Student: A loop tyrosine with an aspartate beside it marks this site on the transthyretin-like family protein of Panagrellus redivivus. The binder is a nanobody, and both chains are numbered sequentially, with no antibody scheme.

The target is: MWHQTMFLVLTLIFGTASGTNHLMFSRMQASIVCNEIGVDAKVEILAAGNNEADHDHLAVVWVKRGAFDGVIMRKDHPIFFLRVHYQCGNCPARRDLPFVYDNDQHWEWISAVNNPVNLGWIDMGKC

The starting nanobody is: DVQLQASGGGSVQAGGSLRLSCVASQNISSFDLMGWYRQVPGSQRERVALIEDGSTTYAGSVEGRFTISRDNAKNSIYLQMNNLKPEDSAVYYCRAFNQFNYWGQGTQVTVSS

Modelled complex:
Amino acid sequence: MWHQTMFLVLTLIFGTASGTNHLMFSRMQASIVCNEIGVDAKVEILAAGNNEADHDHLAVVWVKRGAFDGVIMRKDHPIFFLRVHYQCGNCPARRDLPFVYDNDQHWEWISAVNNPVNLGWIDMGKC
Amino acid sequence: DVQLQASGGGSVQAGGSLRLSCVASQNISSFDLMGWYRQVPGSQRERVALIEDGSTTYAGSVEGRFTISRDNAKNSIYLQMNNLKPEDSAVYYCRAFNQFNYWGQGTQVTVSS
């Protein structure tokens, strides 16, 4: 049963305190499985940068039995993605999930909560 | 490394028109998303017009007045801005995304009443 409190991942990047007030929100859901069975996996939450070294690493979440459900926030029109780490059979242990684009961002937290981006079943054993 | 060069800004009177151009250093057919954003000092950047997977979207404040387009042969996108209003004054930035997120330097648009 999902009595899990909604996990709110807050990454606030303050260079200075002024002029940085409007955050955009996205709720993302995914099930991480290995051959159809939910697994305990490490999930990184990133905002895309201009090269691999410049991605902004917002948070790390350790999911249980594959269940990811989180609200992510950042200013300035982020493009979010999840990076999953789990070794399932002979498939690569790292997989980047589809990007969450500008059109799936919301100016209000409650709008994001009510409109989740469903990334679906991610089977790390199917590569 | 992708470079985006925005140009075409300037000063016009209200009711006038401008056309912005953004030239990419690589083939623009490789981008999943391209578009125009604008920013006034002290505010966050706001989306103006976006091309994503062949679909276009516009901010409500510019719909019917602005048109985004692209020319793959020139590796460019454009923003045709008609019936300009003082509230359209801002720095306009072009953006592109394919796996990495790129922003141009911006071009100033000033609309006087």

How do they meet?

Tutor: That tyrosine, target Y101, touches binder D32, E52 and F97, while target D102 forms salt bridges with binder R47 and R95. CDR3 also covers target I79 and the stretch from A48 to H55, and the framework reaches target H22, D76, H77 and W107. The structures and the effect of every edit are inferred from computed models of the interface, not measured. Each variant is compared with the reference, the best design so far.

Student: What does R to W at position 95, in CDR3, do?

Tutor: Predicted affinity falls sharply. Binder R95 pairs with target D102, hydrogen bonds to the backbone of target H77 and rests against target I79. With tryptophan, no reliable pose emerges, plausibly because a bulky, neutral ring cannot replace those polar links.

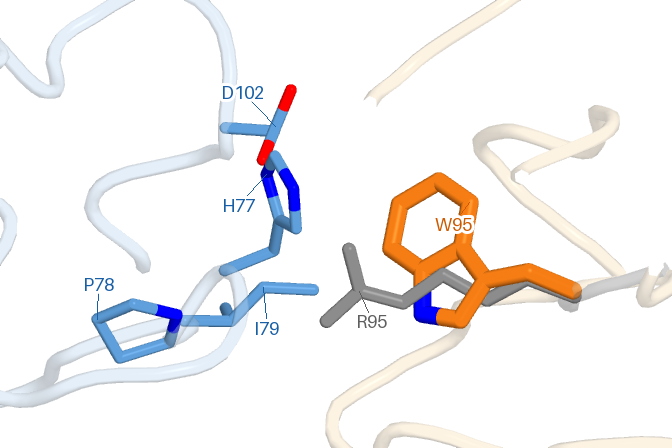
R to W at position 95, with the old side chain gray, the new one orange, and target H77, P78, I79 and D102 blue. Throughout, dashed lines are the polar contacts of just the one model drawn; the description keeps to bonds found in a majority of the models.

Student: And E to K at position 52, in CDR2?

Tutor: This variant is predicted to bind more tightly and becomes the reference. Lysine keeps the contact with target Y101 but gives up glutamate's hydrogen bond to target N103. The contacts alone do not explain the gain, though a positive charge may better suit the loop carrying target D102.

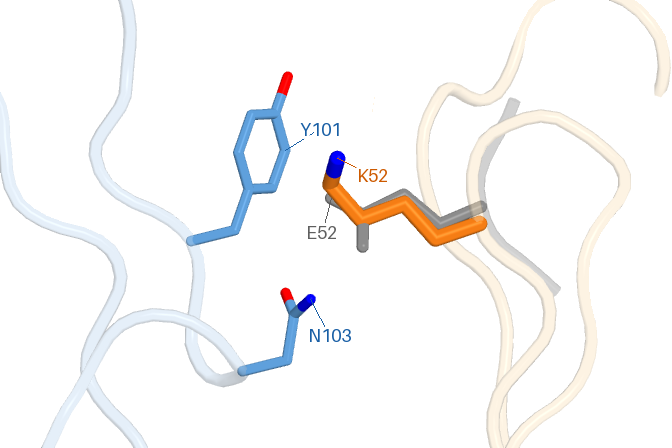
E to K at position 52, beside target Y101 and N103.

Student: How does N to V at position 101, in CDR3, fare?

Tutor: Predicted binding is weaker, so asparagine stays. Valine preserves both the packing against target A48 and the hydrogen bond between its own backbone and that of target G49, and it adds a contact with target I79. An extra contact need not help; perhaps the branched side chain fits this loop less comfortably.

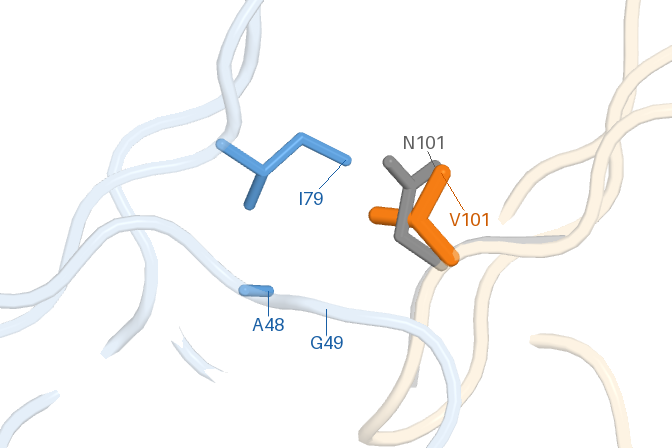
N to V at position 101, with target A48, G49 and I79.

Student: What about F to Y at position 97, also in CDR3?

Tutor: Predicted affinity rises, and the reference now carries both K52 and Y97. The ring still lies against target A48, I79 and F99, but leaves target Y101. Meanwhile, binder D32 and L33 gain contacts with target F99, and binder L50 with target Y101. The added hydroxyl may adjust the fit so that CDR1 and CDR2 sit more snugly on these two aromatics.

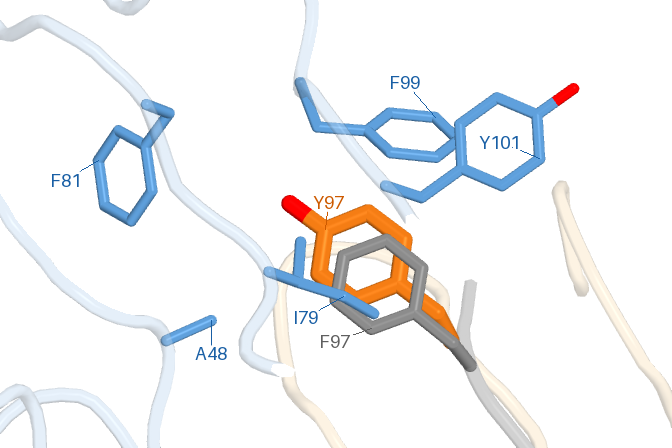
F to Y at position 97, among target A48, I79, F81, F99 and Y101.

Student: What follows from R to T at position 95?

Tutor: The edit is predicted to be very damaging. Arginine's links to target H77, I79 and D102 disappear, and the nanobody adopts another pose, in which threonine only grazes target F99. A short, uncharged side chain probably cannot span the two loops that arginine connects.

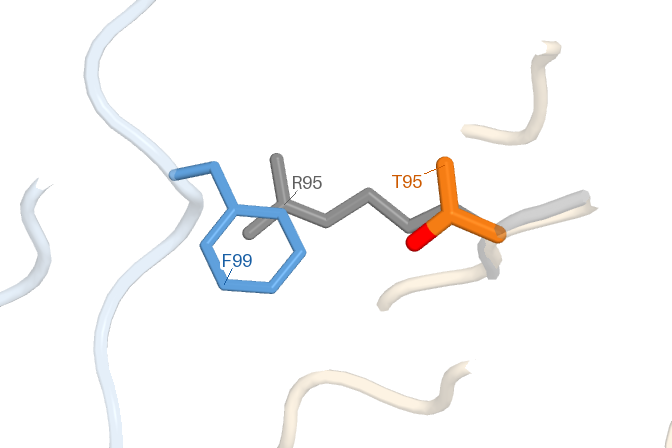
R to T at position 95, with target F99.

Student: Does T to I at position 57, in CDR2, matter?

Tutor: Predicted binding is much weaker. Threonine merely brushes target N103, yet with isoleucine the nanobody has no dependable placement. So faint a contact does not explain so large a loss.

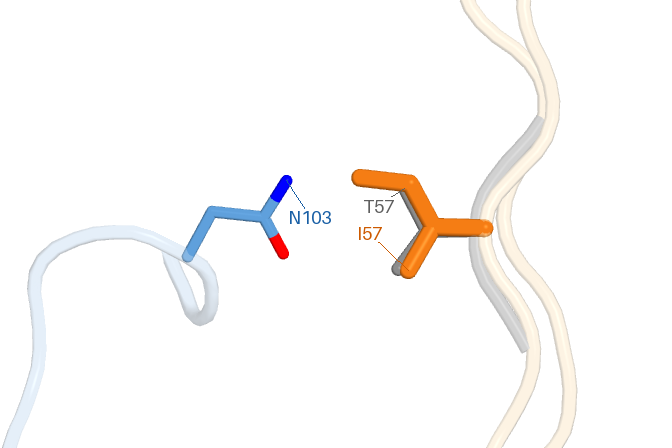
T to I at position 57, near target N103.

Student: What happens with Y to L at position 102, in CDR3?

Tutor: It is predicted to be very harmful. Binder Y102 leans on target N50, and with leucine the arrangement of the complex becomes uncertain. A flat aromatic ring may offer that asparagine a surface that branched leucine lacks.

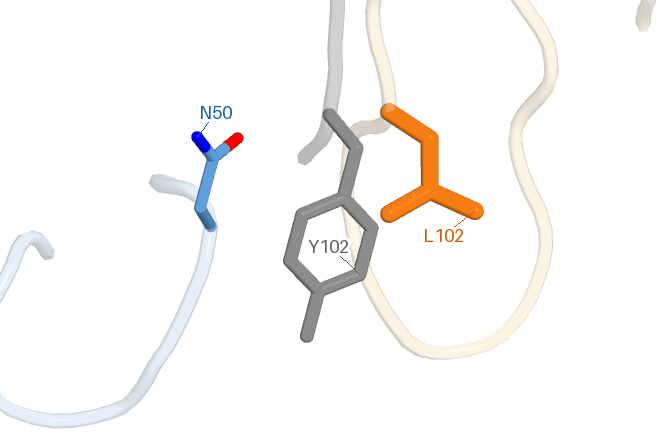
Y to L at position 102, beside target N50.

Student: And L to W at position 33, in CDR1?

Tutor: The variant is predicted to bind far more weakly. Leucine nestles against target F99 and Y101, whereas tryptophan leaves no convincing pose. Its double ring is probably too large for that space, however well it might suit aromatic neighbours chemically.

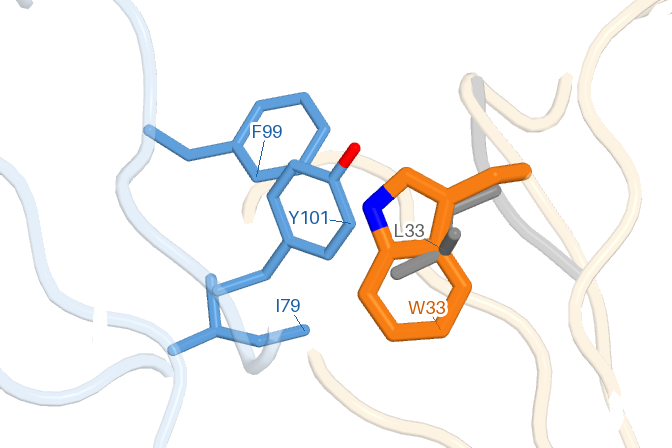
L to W at position 33, with target I79, F99 and Y101.

Student: Next door in CDR1, what does D to R at position 32 do?

Tutor: Predicted affinity falls steeply. In the reference, binder D32 touches target F99; with arginine, the nanobody cannot be placed with confidence. The edit both lengthens the side chain and reverses its charge, and either could be responsible.

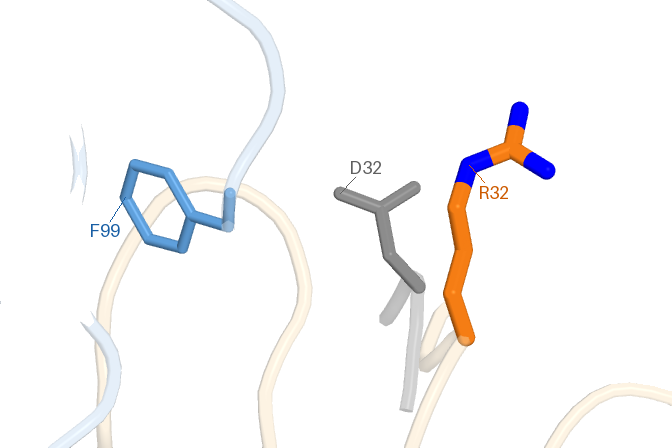
D to R at position 32, next to target F99.

Student: How about L to M at position 50, in CDR2?

Tutor: That is predicted to be strongly damaging. Leucine lies against target Y101 and D102, while methionine holds no consistent contact. Binder R47 gains a salt bridge to target D102 and a contact with target N103, and binder Y97 reaches target Y101, but binder D32, L33 and K52 all lose target F99. Leucine's shape seems to support the packing around it.

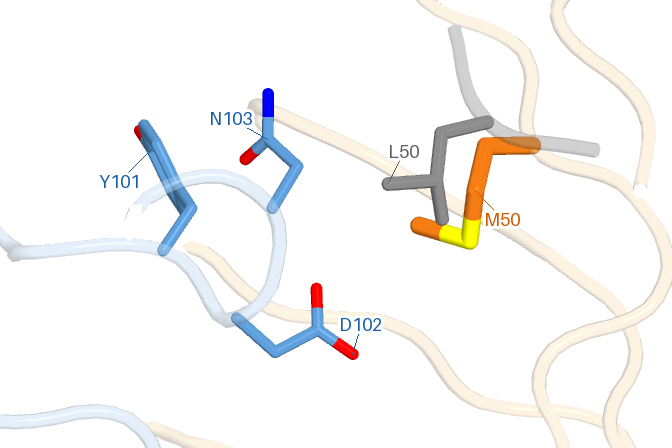
L to M at position 50, with target Y101, D102 and N103.

Student: What is the result of R to S at position 95?

Tutor: Predicted binding is far weaker, and no trustworthy pose remains. Serine can form hydrogen bonds, but it presumably lacks the reach to meet the backbone of target H77, and it has no charge to offer target D102.

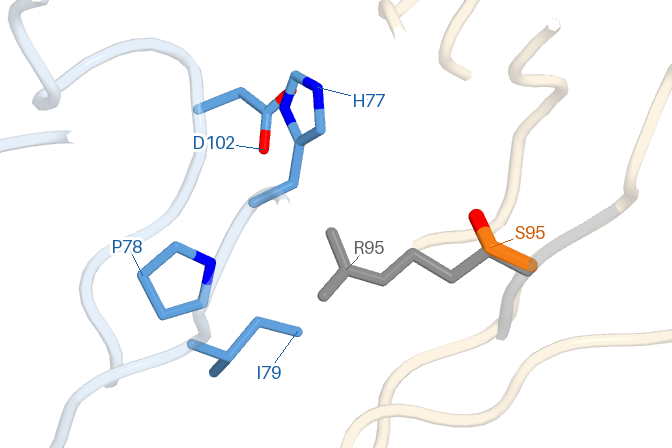
R to S at position 95, with target H77, P78, I79 and D102.

Student: And R to Y at position 95?

Tutor: This too is predicted to be very harmful. Tyrosine is long and has a polar tip, yet no settled pose replaces arginine's hold on target H77, I79 and D102. Since large and small neutral residues all fare badly here, the likely requirement is reach combined with positive charge.

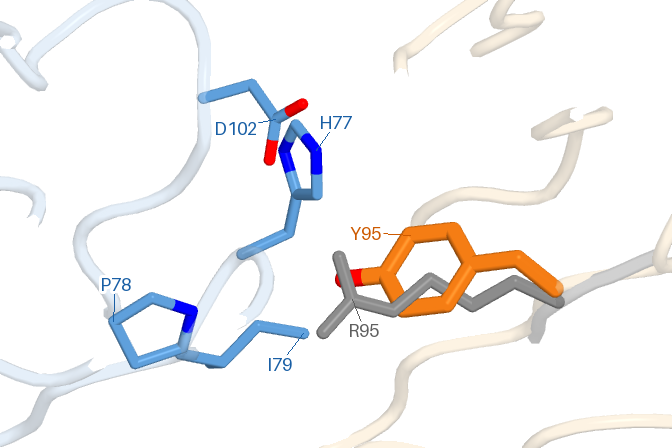
R to Y at position 95, near target H77, P78, I79 and D102.

Student: What comes of N to S at position 101?

Tutor: Predicted affinity falls a long way. Binder N101 touches target A48 and bonds to the backbone of target G49, but the serine variant has no clear docking position. That bond uses only backbone atoms, so asparagine's side chain may help indirectly, by shaping CDR3.

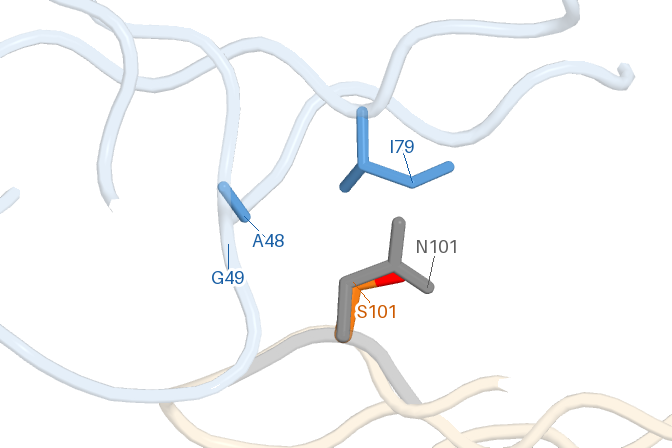
N to S at position 101, beside target A48, G49 and I79.

Student: How does L to F at position 33 turn out?

Tutor: It is predicted to bind much more weakly. Phenylalanine keeps target Y101 but trades target F99 for I79, and the pose shifts. Binder L50 loses target Y101 and D102, and binder K52 loses target F99, suggesting that the larger ring pushes CDR2 out of place.

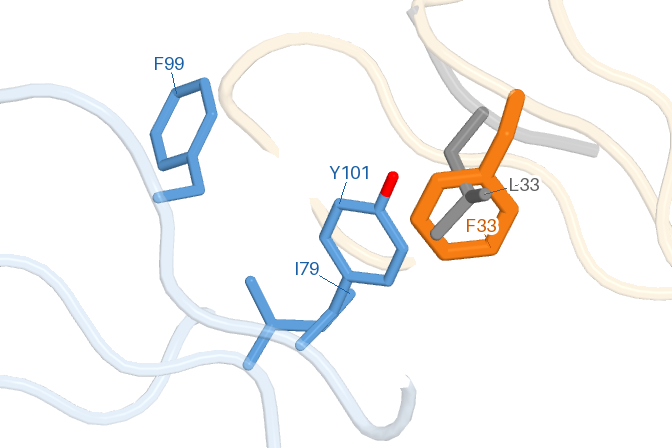
L to F at position 33, among target I79, F99 and Y101.

Student: What does L to E at position 50 do?

Tutor: The edit is predicted to be severely damaging. Leucine's packing against target Y101 and D102 gives way to an unresolved pose. Glutamate would put a negative charge near that aspartate, although the methionine result suggests that losing leucine's shape is costly in itself.

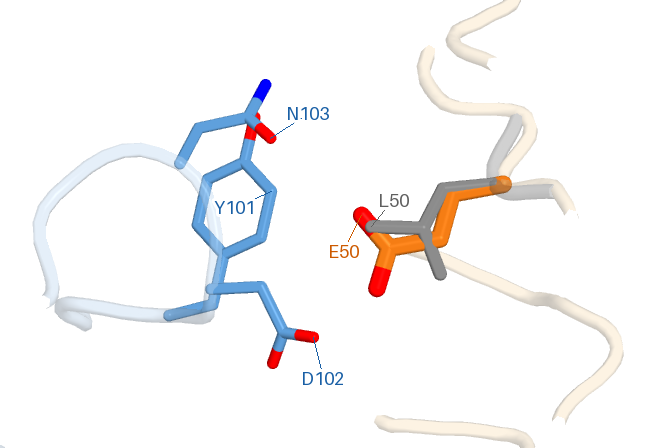
L to E at position 50, near target Y101, D102 and N103.

Student: And Y to E at position 102?

Tutor: Predicted binding is again much weaker. The ring that meets target N50 is gone, and the complex has no reliable geometry. Neither a charged nor an aliphatic replacement serves, which suggests that the tyrosine ring matters.

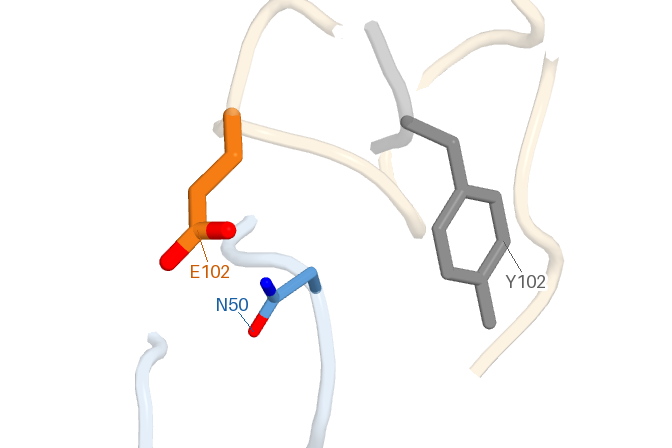
Y to E at position 102, with target N50.

Student: What about L to A at position 33?

Tutor: Predicted affinity drops heavily. Unlike leucine, alanine keeps no lasting contact with target F99 or Y101. Binder Y97 gains target Y101 and binder N101 gains target I79, but binder D32 loses target F99, and binder L50 loses target Y101 and D102. Alanine appears too small where the aromatics appear too large.

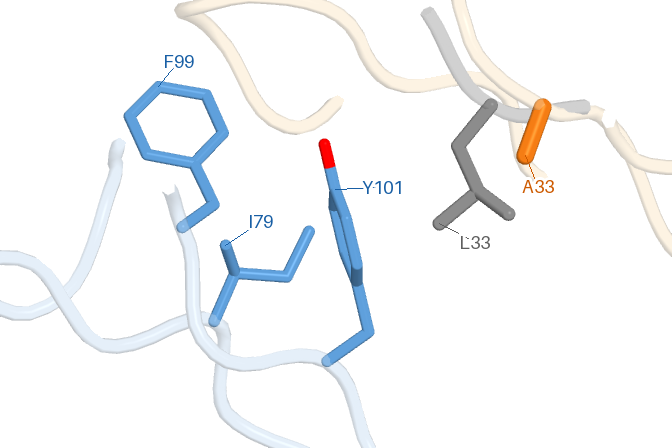
L to A at position 33, beside target I79, F99 and Y101.

Student: How does N to Y at position 101 compare with the reference?

Tutor: It is predicted to be very harmful. Asparagine's contacts with target A48 and G49 give way to no credible pose. The ring may crowd this spot, but serine and valine also lose ground, so asparagine's particular shape and polarity probably both count.

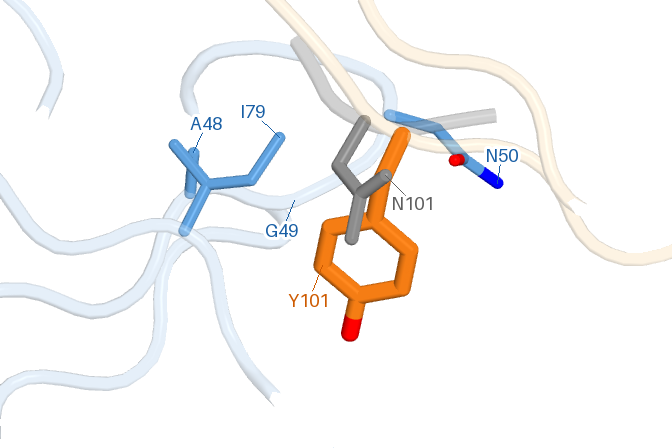
N to Y at position 101, with target A48, G49, N50 and I79.

Student: Which design comes out best overall?

Tutor: The one combining E to K at position 52 with F to Y at position 97. It is predicted to bind far more tightly than the start, and its interface is modelled with confidence.

Its sequence is: DVQLQASGGGSVQAGGSLRLSCVASQNISSFDLMGWYRQVPGSQRERVALIKDGSTTYAGSVEGRFTISRDNAKNSIYLQMNNLKPEDSAVYYCRAYNQFNYWGQGTQVTVSS

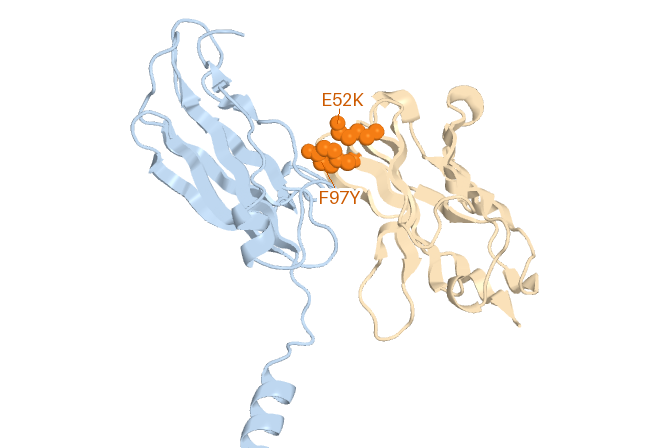
The whole final complex, with the target pale blue, the binder pale orange, and the changed binder side chains K52 and Y97 as orange spheres.

Student: So what does this target want from a binder?

Tutor: The predictions favor a long, positive arginine at binder position 95, joining target D102 to the H77 backbone. Around target F99 and Y101, they favor closely fitted packing, with medium-sized leucines at binder positions 33 and 50, aspartate over arginine at 32, lysine over glutamate at 52, and tyrosine over phenylalanine at 97. Along target A48 to N50, they prefer asparagine at binder position 101 and an aromatic tyrosine at 102. Binder F100 and framework residues Y37, Q44, R45 and R47 also make contacts, though no variant tests them.

The changes to avoid, on these predictions, are removing the charge at binder position 95, resizing or reshaping either leucine, and replacing binder N101 or Y102. Isoleucine at 57 is disfavored too, so even a position with hardly any contact deserves caution.